# Reshaping a minibinder for a HepT-like protein

The target is a HepT-like domain-containing protein from Chloroflexota, possibly one domain of a longer chain. Its binding site combines the last helix, the acidic tail that follows it, and a neighboring loop.

Target sequence: MIVQYRILHQQLKAEWVNVRAAAEKAQAAYADIGNYRVDAAALNLQGFYSGIERLFEWIGRQIDGTIPQSTSWHRDLLRQMVLDVPGIRPQVIKEETAKLLDEYLGFRHVVRNLYSWDLNTAKVARLIDLLPQALDKIEVDLDEFGRFLQSAGEVDSED

The binder is a 65-residue miniprotein with two helices.

Starting binder: VDFSSLSITDLRHLLAMVLRKIPRRAAAVRRSPHHRRDHRRNLRRLARYQRQLPQIRREIRKKAA

The two are predicted to dock like this:
Amino acid sequence: MIVQYRILHQQLKAEWVNVRAAAEKAQAAYADIGNYRVDAAALNLQGFYSGIERLFEWIGRQIDGTIPQSTSWHRDLLRQMVLDVPGIRPQVIKEETAKLLDEYLGFRHVVRNLYSWDLNTAKVARLIDLLPQALDKIEVDLDEFGRFLQSAGEVDSED
Amino acid sequence: VDFSSLSITDLRHLLAMVLRKIPRRAAAVRRSPHHRRDHRRNLRRLARYQRQLPQIRREIRKKAA
């Protein structure tokens, strides 16, 4: 199997821009005045986690050679990124980062309805409050993993 | 690559990668005809891995001490 470390690193950097943009839009939407601020924030929080999950899918497919196939694959993929895979790659993210991301994973498929409005509003507020810490921890961890990818790409250079 | 800036964990993963690549690249050298461009490319890549191996091992020894 040929791993394109340099290309993967650039893919992760490019997608990180989209992930940050989604997080910023969620914060901006929640800070705005209007009847739909919670809905707009929720949409962007879901986009935030979808972007992170895309990063993890690329790493799983291109480095690990597999991603989870179970009905719980979303959570299994998040857990896969915490693993140090001996001889293959270090951790992508640390355990504390994964715990924060699990909050966003749990919100990923929440369906809004009239009977759960107050609960969804509280969940969005919590996720917005956690978001600066989550972004900081994810960015630190992805920068560390990116340095590994850069070094692996240089070692594996094709000329 | 500046191996001295990497953690011992990262260095061990790179070592494992290089150790896997050496026999694969050596086999590619044996299979490719001497006068083809891919033969020369395979030789250069093999030589690169062989040079990197002791550099990575040396840095691991430093950090493990």
């Amino acid at each position: 199997m040929i791993v394109q470390y340099r290309i993967l690193h650039q893919q992760l950097k490019a997608e990180w821009v989209n992930v940050r943009a989604a997080a910023e839009k969620a914060q901006a939407a929640y800070a705005d005045i209007g009847n739909y601020r919670v809905d707009a924030a929720a949409l962007n929080l879901q986009g935030f986690y979808s972007g992170i999950e895309r990063l993890f899918e690329w790493i799983g497919r291109q480095i690990d050679g597999t991603i989870p196939q179970s009905t719980s694959w979303h959570r299994d993929l998040l857990r896969q990124m915490v693993l140090d895979v001996p001889g293959i790659r270090p951790q992508v993210i640390k355990e504390e980062t994964a715990k924060l991301l699990d909050e966003y994973l749990g919100f990923r498929h929440v369906v809004r309805n009239l009977y759960s409005w107050d609960l969804n509003t509280a969940k969005v507020a919590r996720l917005i409050d956690l978001l600066p810490q989550a972004l900081d921890k994810i960015e630190v961890d992805l920068d560390e993993f990116g340095r590994f990818l850069q070094s692996a790409g240089e070692v594996d250079s094709e000329d | 690559v500046d191996f001295s800036s990497l953690s011992i964990t990262d260095l061990r993963h790179l070592l494992a990668m290089v150790l896997r690549k050496i026999p694969r690249r050596a086999a590619a050298v044996r299979r490719s005809p001497h006068h083809r461009r891919d033969h020369r490319r395979n030789l250069r890549r093999l030589a690169r891995y062989q040079r990197q191996l002791p550099q990575i091992r040396r840095e691991i020894r430093k950090k493990a001490a």

Each variant is compared with the parent sequence, meaning the best design up to that point. All structures and effects here are computed predictions, plausible but untested by experiment.

## 1. V1A

Binder Val1, at the start of the chain, rests against target Glu154. The V1A variant is predicted to bind less strongly than the parent sequence. The model cannot place it reliably, and alanine may offer too little surface here.

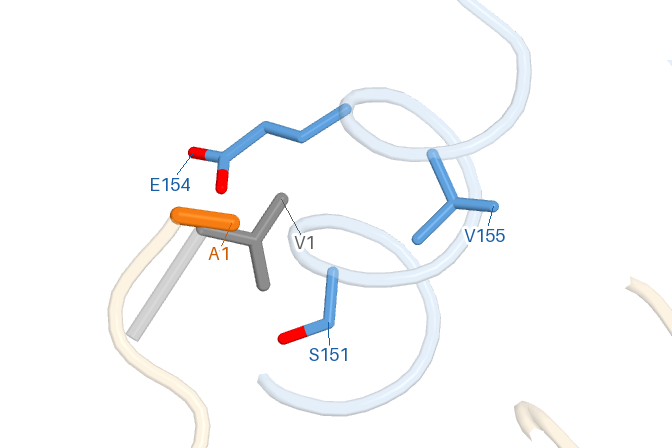
V1A near target Ser151, Glu154 and Val155, with the old side chain gray, the new one orange and the target blue. The close-ups each come from a single predicted structure, whose polar contacts are dashed; the description keeps to bonds found in a majority of the models.

## 2. L6N/H13V

Binder Leu6, in the opening loop, touches target Ser151. His13, in helix 1, hydrogen-bonds to target Asp84 and the backbone of Gly87 and Arg89, and lies against Pro86, Arg89, Pro90 and Phe148. Predicted binding after L6N/H13V is stronger, and this becomes the parent sequence.

Asn6 hydrogen-bonds to target Ser151 and the Arg147 backbone, while Val13 nestles against Gly87, Ile88, Arg89 and Phe148. Binder Ser5 and Ser7 gain hydrogen bonds, Tyr49 loses one, and Asp10 approaches the like-charged target Glu144. An amide plausibly suits the polar helix surface and valine the greasy patch, but their contributions cannot be separated.

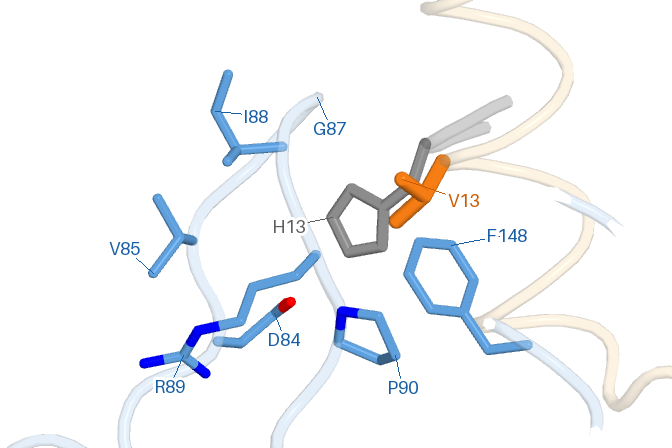
H13V beside target Asp84, Gly87, Ile88, Arg89 and Phe148.

## 3. Q52L

Binder Gln52, in helix 2, only grazes target Glu154 and Val155. With Q52L, modelled association is strongly disfavored relative to the parent sequence. No dependable pose emerges, and such light contacts do not explain the size of the loss.

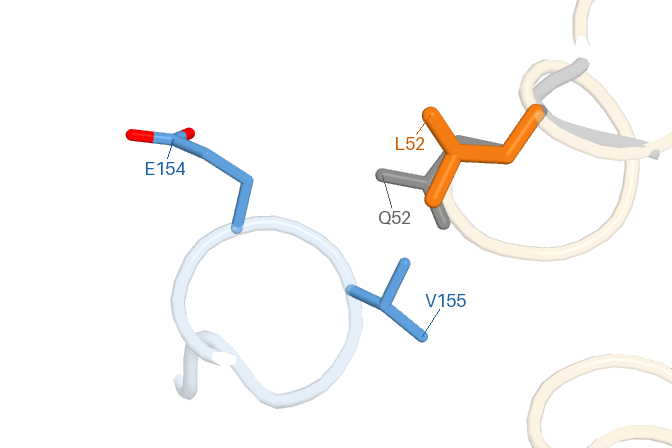
Q52L near target Glu154 and Val155.

## 4. Y49S

Binder Tyr49, in helix 2, now just brushes target Val155 and Ser157. The computed effect of Y49S is highly favorable for binding, and the edit is carried forward.

Ser49 makes no lasting contact itself. However, binder Lys21 gains a salt bridge to target Glu158, and Arg25 and Gln52 hydrogen-bond to the backbone of target Ser157 and Glu154, respectively. Binder Arg48 loses backbone bonds, and Val13 leaves target Gly87. Removing the ring may let the acidic tail settle against the binder's positive charges.

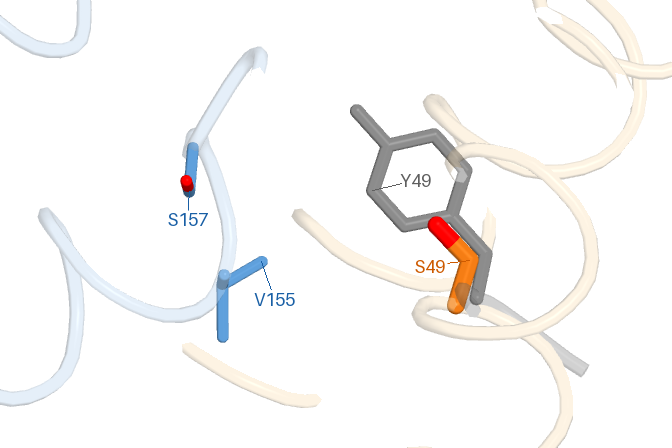
Y49S near target Val155 and Ser157.

## 5. S5V

Binder Ser5, in the opening loop, forms a backbone hydrogen bond with target Arg147. The S5V variant is predicted to bind far less strongly than the parent sequence. Its placement is uncertain. Valine retains the backbone groups, so the missing hydroxyl may matter, perhaps for shaping the loop.

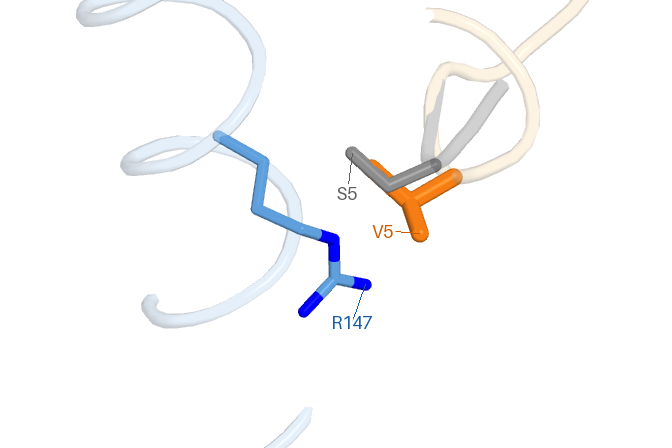
S5V beside target Arg147.

## 6. A16S/R45Y

Binder Ala16, in helix 1, skims target Gly87, while Arg45, in helix 2, holds target Glu158 through a salt bridge and a backbone hydrogen bond. Expected binding after A16S/R45Y is much weaker. No clear complex forms in the model. Losing the charge pair is a likely cause, though A16S may contribute.

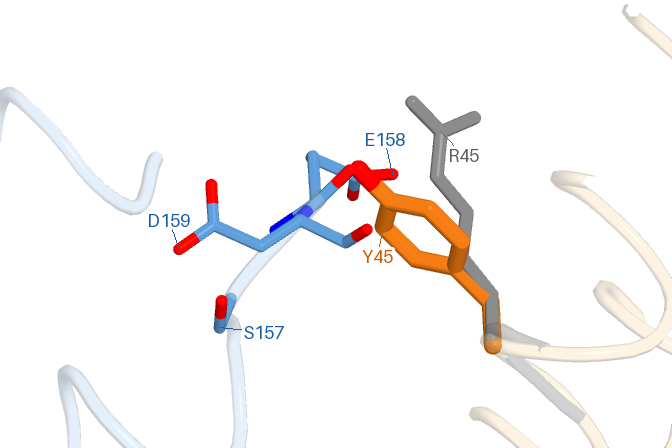
R45Y near target Ser157, Glu158 and Asp159.

## 7. R25A/R45D

Binder Arg25, in helix 1, bonds to the target's Ser157 backbone and, like Arg45, pairs with Glu158. For R25A/R45D, predicted association is heavily disfavored. The pose is unresolved, probably because two positive charges disappear and a negative one arrives beside an acidic tail.

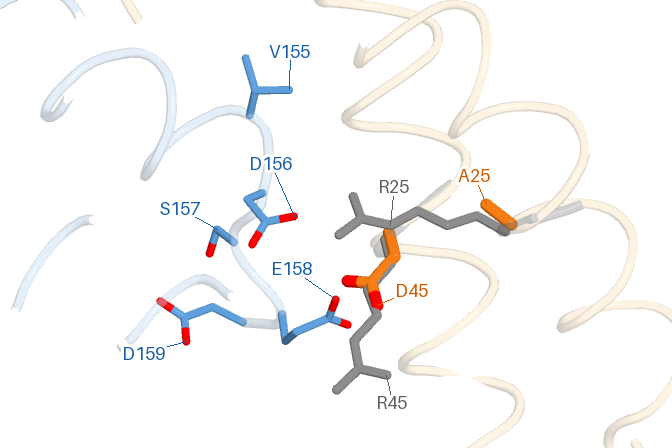
R25A/R45D along target Asp156, Ser157, Glu158 and Asp159.

## 8. D10A

Binder Asp10, in helix 1, touches target Phe148 and sits near the like-charged Glu144. The modelled effect of D10A is very unfavorable, with no trustworthy pose. The contacts do not explain this, since removing a repulsion would ordinarily help.

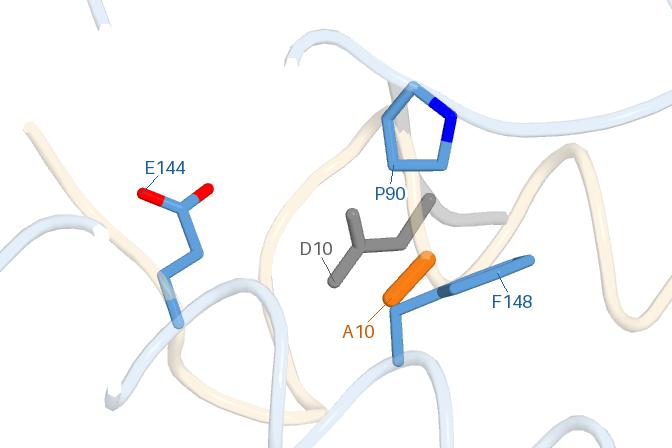
D10A among target Pro90, Glu144 and Phe148.

## 9. V1A/F3Y

Binder Val1 now only grazes target Glu154, while Phe3, also in the opening loop, covers Ser151 and Val155. The V1A/F3Y variant seems, in the model, to bind less strongly than the parent sequence.

Ala1 still brushes target Glu154, and Tyr3 keeps Ser151 but loses Val155. That lost hydrophobic contact may matter, although V1A alone also lowered predicted binding earlier.

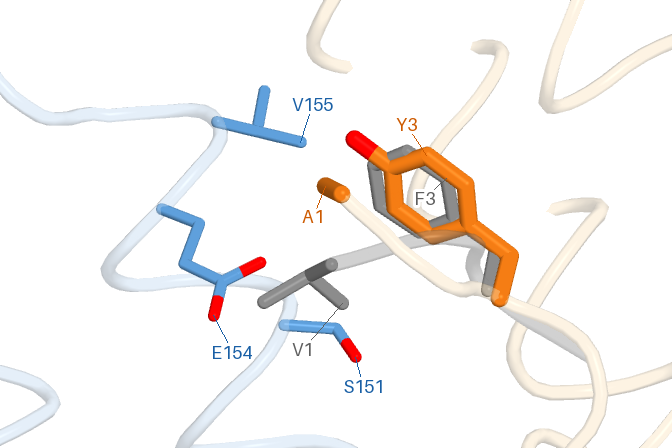
V1A/F3Y near target Ser151, Glu154 and Val155.

## 10. N6A/K21A

Binder Asn6 hydrogen-bonds to target Arg147 and Ser151, and Lys21, in helix 1, forms salt bridges with Asp156 and Glu158. Computed binding after N6A/K21A is far weaker. The model finds no convincing arrangement. Alanine can replace neither set of polar bonds, so either edit could be responsible.

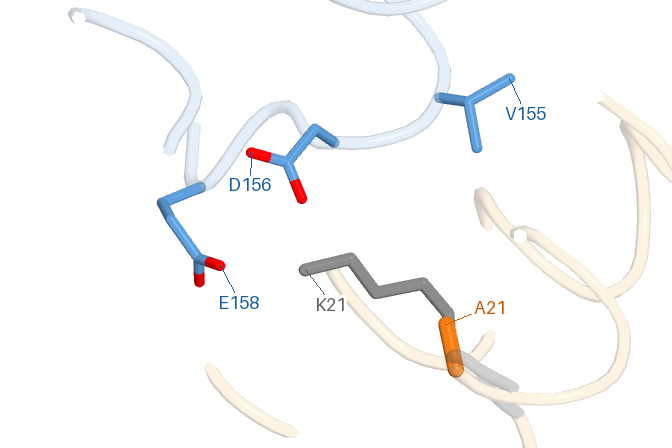
K21A near target Val155, Asp156 and Glu158.

## 11. S5Y/D10F

Binder Ser5 bonds through its backbone to target Arg147, and Asp10 lies by Phe148 and Glu144. For S5Y/D10F, predicted association is sharply disfavored. No reliable pose results, and either new ring may be too bulky for its position.

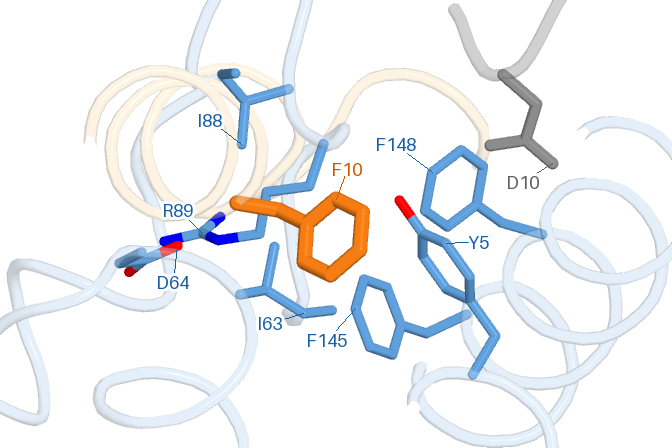
D10F near target Ile88, Arg89, Phe145 and Phe148.

## 12. R25Y/R45Y

Binder Arg25 and Arg45 both form salt bridges with target Glu158 and hydrogen bonds with the tail's backbone. The expected effect of R25Y/R45Y is strongly unfavorable. The binder's position is left in doubt. Tyrosine can donate a hydrogen bond, but that apparently does not substitute for charge.

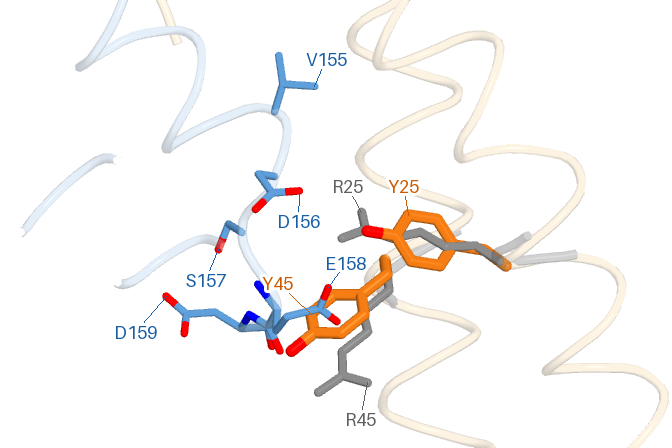
R25Y/R45Y along target Asp156, Ser157, Glu158 and Asp159.

## 13. R58A

Binder Arg58, late in helix 2, has no persistent target contact. The R58A variant is predicted to bind about as strongly as the parent sequence and is not kept. Ala58 also stays clear of the target, which likely explains the tolerance. Binder Arg48 gains a bond to the target's Ser157 backbone without evident benefit.

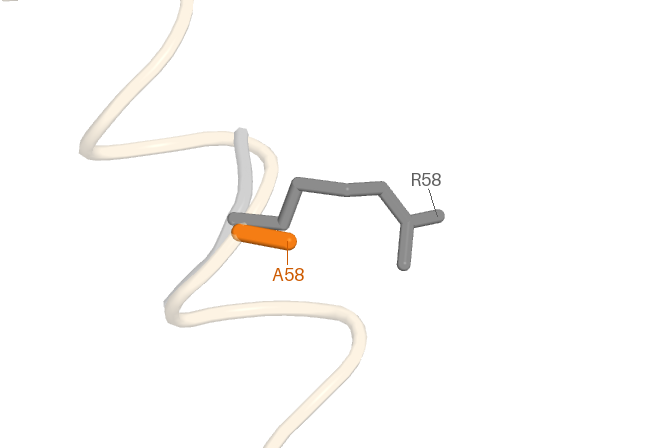
R58A, with no target residue close enough to draw.

## 14. R25H/Q52Y

Binder Arg25 engages target Ser157 and Glu158, while Gln52 bonds to the Glu154 backbone and rests on Val155. Modelled binding after R25H/Q52Y is much weaker, and the pose is uncertain. Histidine is shorter than arginine and mostly neutral, and tyrosine may fit poorly in glutamine's place.

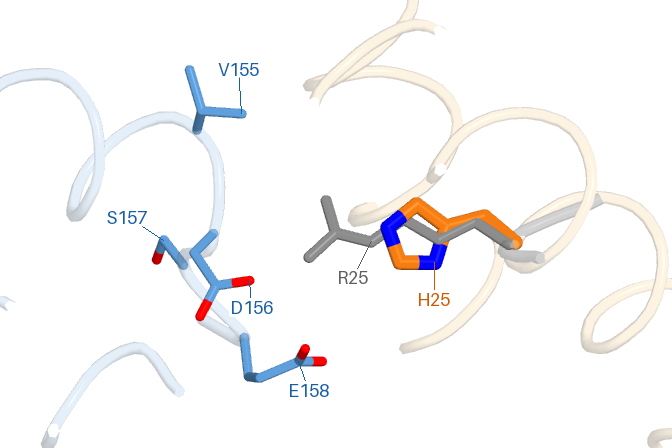
R25H near target Asp156, Ser157 and Glu158.

## 15. I56E

Binder Ile56, in helix 2, lightly touches target Val155. For I56E, computed association is strongly disfavored. The model settles on no firm pose. The slight contact explains little, but glutamate could disturb the binder's own packing or repel the acidic tail.

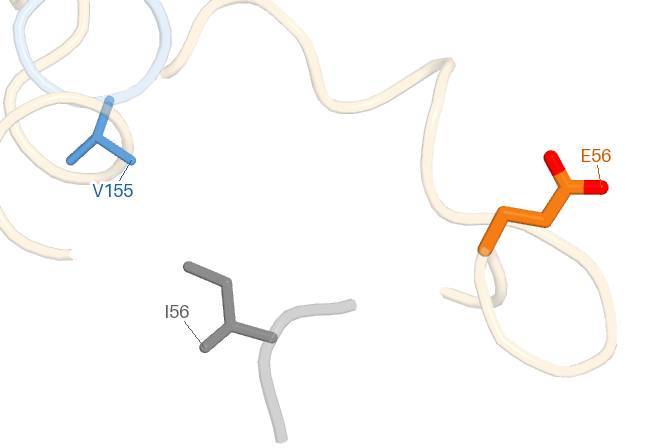
I56E near target Val155.

## 16. L14T/R25Y

Binder Leu14, in helix 1, sits against target Phe148, Ser151 and Ala152, and Arg25 holds Ser157 and Glu158. The predicted effect of L14T/R25Y is very unfavorable. No credible pose remains, perhaps because hydrophobic bulk and a salt bridge are removed together.

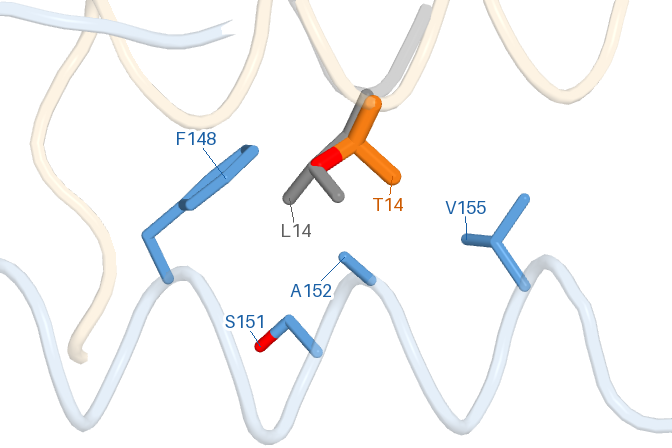
L14T against target Phe148, Ser151, Ala152 and Val155.

## 17. S7Y

Binder Ser7, just before helix 1, hydrogen-bonds to target Glu144. The S7Y variant is expected to bind far less strongly than the parent sequence. It cannot be positioned with confidence. Tyrosine's hydroxyl probably lies too far from the backbone to reproduce serine's bond.

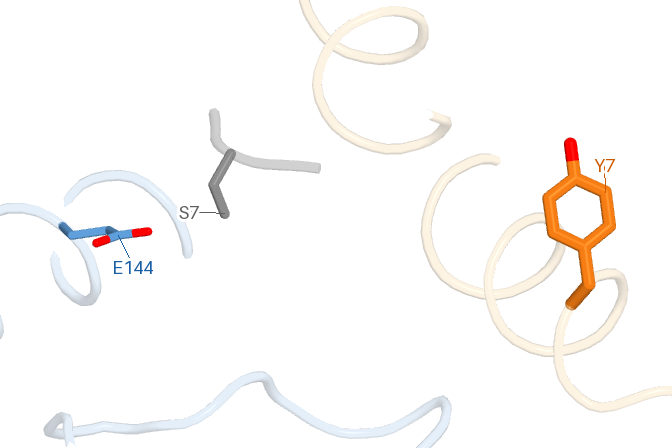
S7Y beside target Glu144.

## 18. S5T

Binder Ser5 again starts with its backbone bond to target Arg147. Predicted binding after S5T is about the same, so the parent sequence stays.

Thr5 preserves that bond, and binder Arg48 gains one to the target's Ser157 backbone. Threonine resembles valine in shape but carries a hydroxyl, so the contrast with S5V suggests that a small hydroxyl side chain matters here.

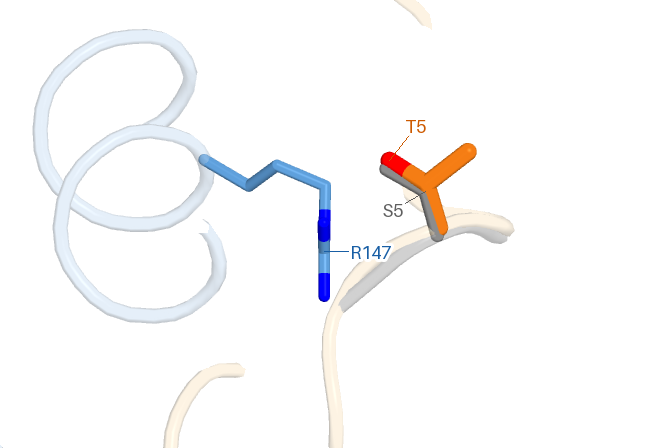
S5T beside target Arg147.

## 19. T9P/D10A

Binder Thr9, early in helix 1, rests on target Pro90, and Asp10 lies against Phe148 near Glu144. For T9P/D10A, modelled association is favored over the parent sequence, and both edits are kept.

Pro9 only brushes target Pro90, while Ala10 contacts both Pro90 and Phe148 and removes the like-charge pairing. Binder Asn6 shifts its backbone partner from target Arg147 to Phe148. Because D10A alone fared badly on the same parent, its effect evidently depends on Pro9, which may stiffen the helix's first turn. T9P alone is untested.

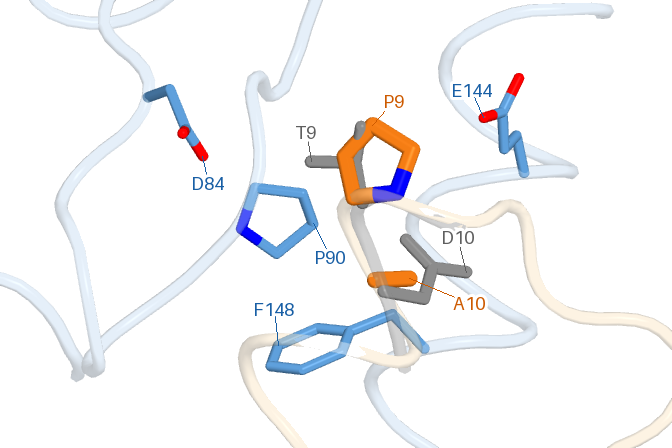
T9P/D10A among target Asp84, Pro90, Glu144 and Phe148.

## The resulting design

The best design combines L6N/T9P/D10A/H13V/Y49S. It is predicted to bind far better than the starting binder, with a confidently modelled interface.

Final binder: VDFSSNSIPALRVLLAMVLRKIPRRAAAVRRSPHHRRDHRRNLRRLARSQRQLPQIRREIRKKAA

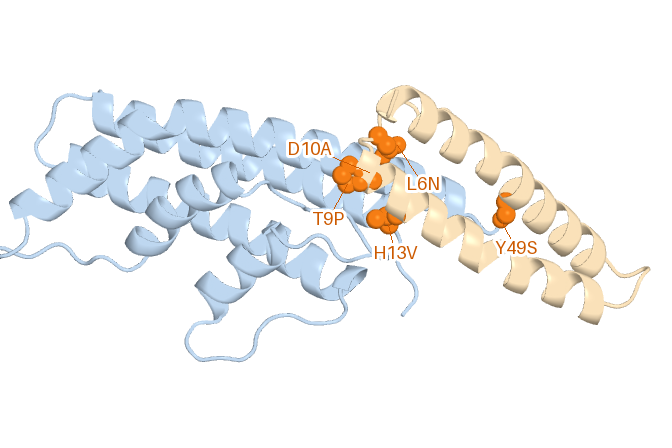
The final complex, with the target pale blue, the binder pale orange and the changed side chains as orange spheres.

## What this target wants

The predictions favor a hydrophobic center. Binder Ala10, Val13 and Leu14 surround target Phe148, while Phe3, Met17 and Val18 meet target Val155. Alanine at binder position 10 is supported only alongside Pro9.

At one edge, they favor small polar binder residues: serine or threonine at 5, asparagine at 6 and serine at 7, facing target Glu144, Arg147 and Ser151. At the other, they favor long, positive side chains, with binder Lys21, Arg25 and Arg45 gripping target Asp156 and Glu158, although the evidence from editing these comes only from paired changes. Binder Gln52 adds a bond to the target backbone, and a small residue at 49 appears to leave room for the tail.

The predictions argue against removing those positive charges, adding acids near the tail, placing large rings at binder positions 5, 7 or 10, shrinking Val1, or making position 52 hydrophobic.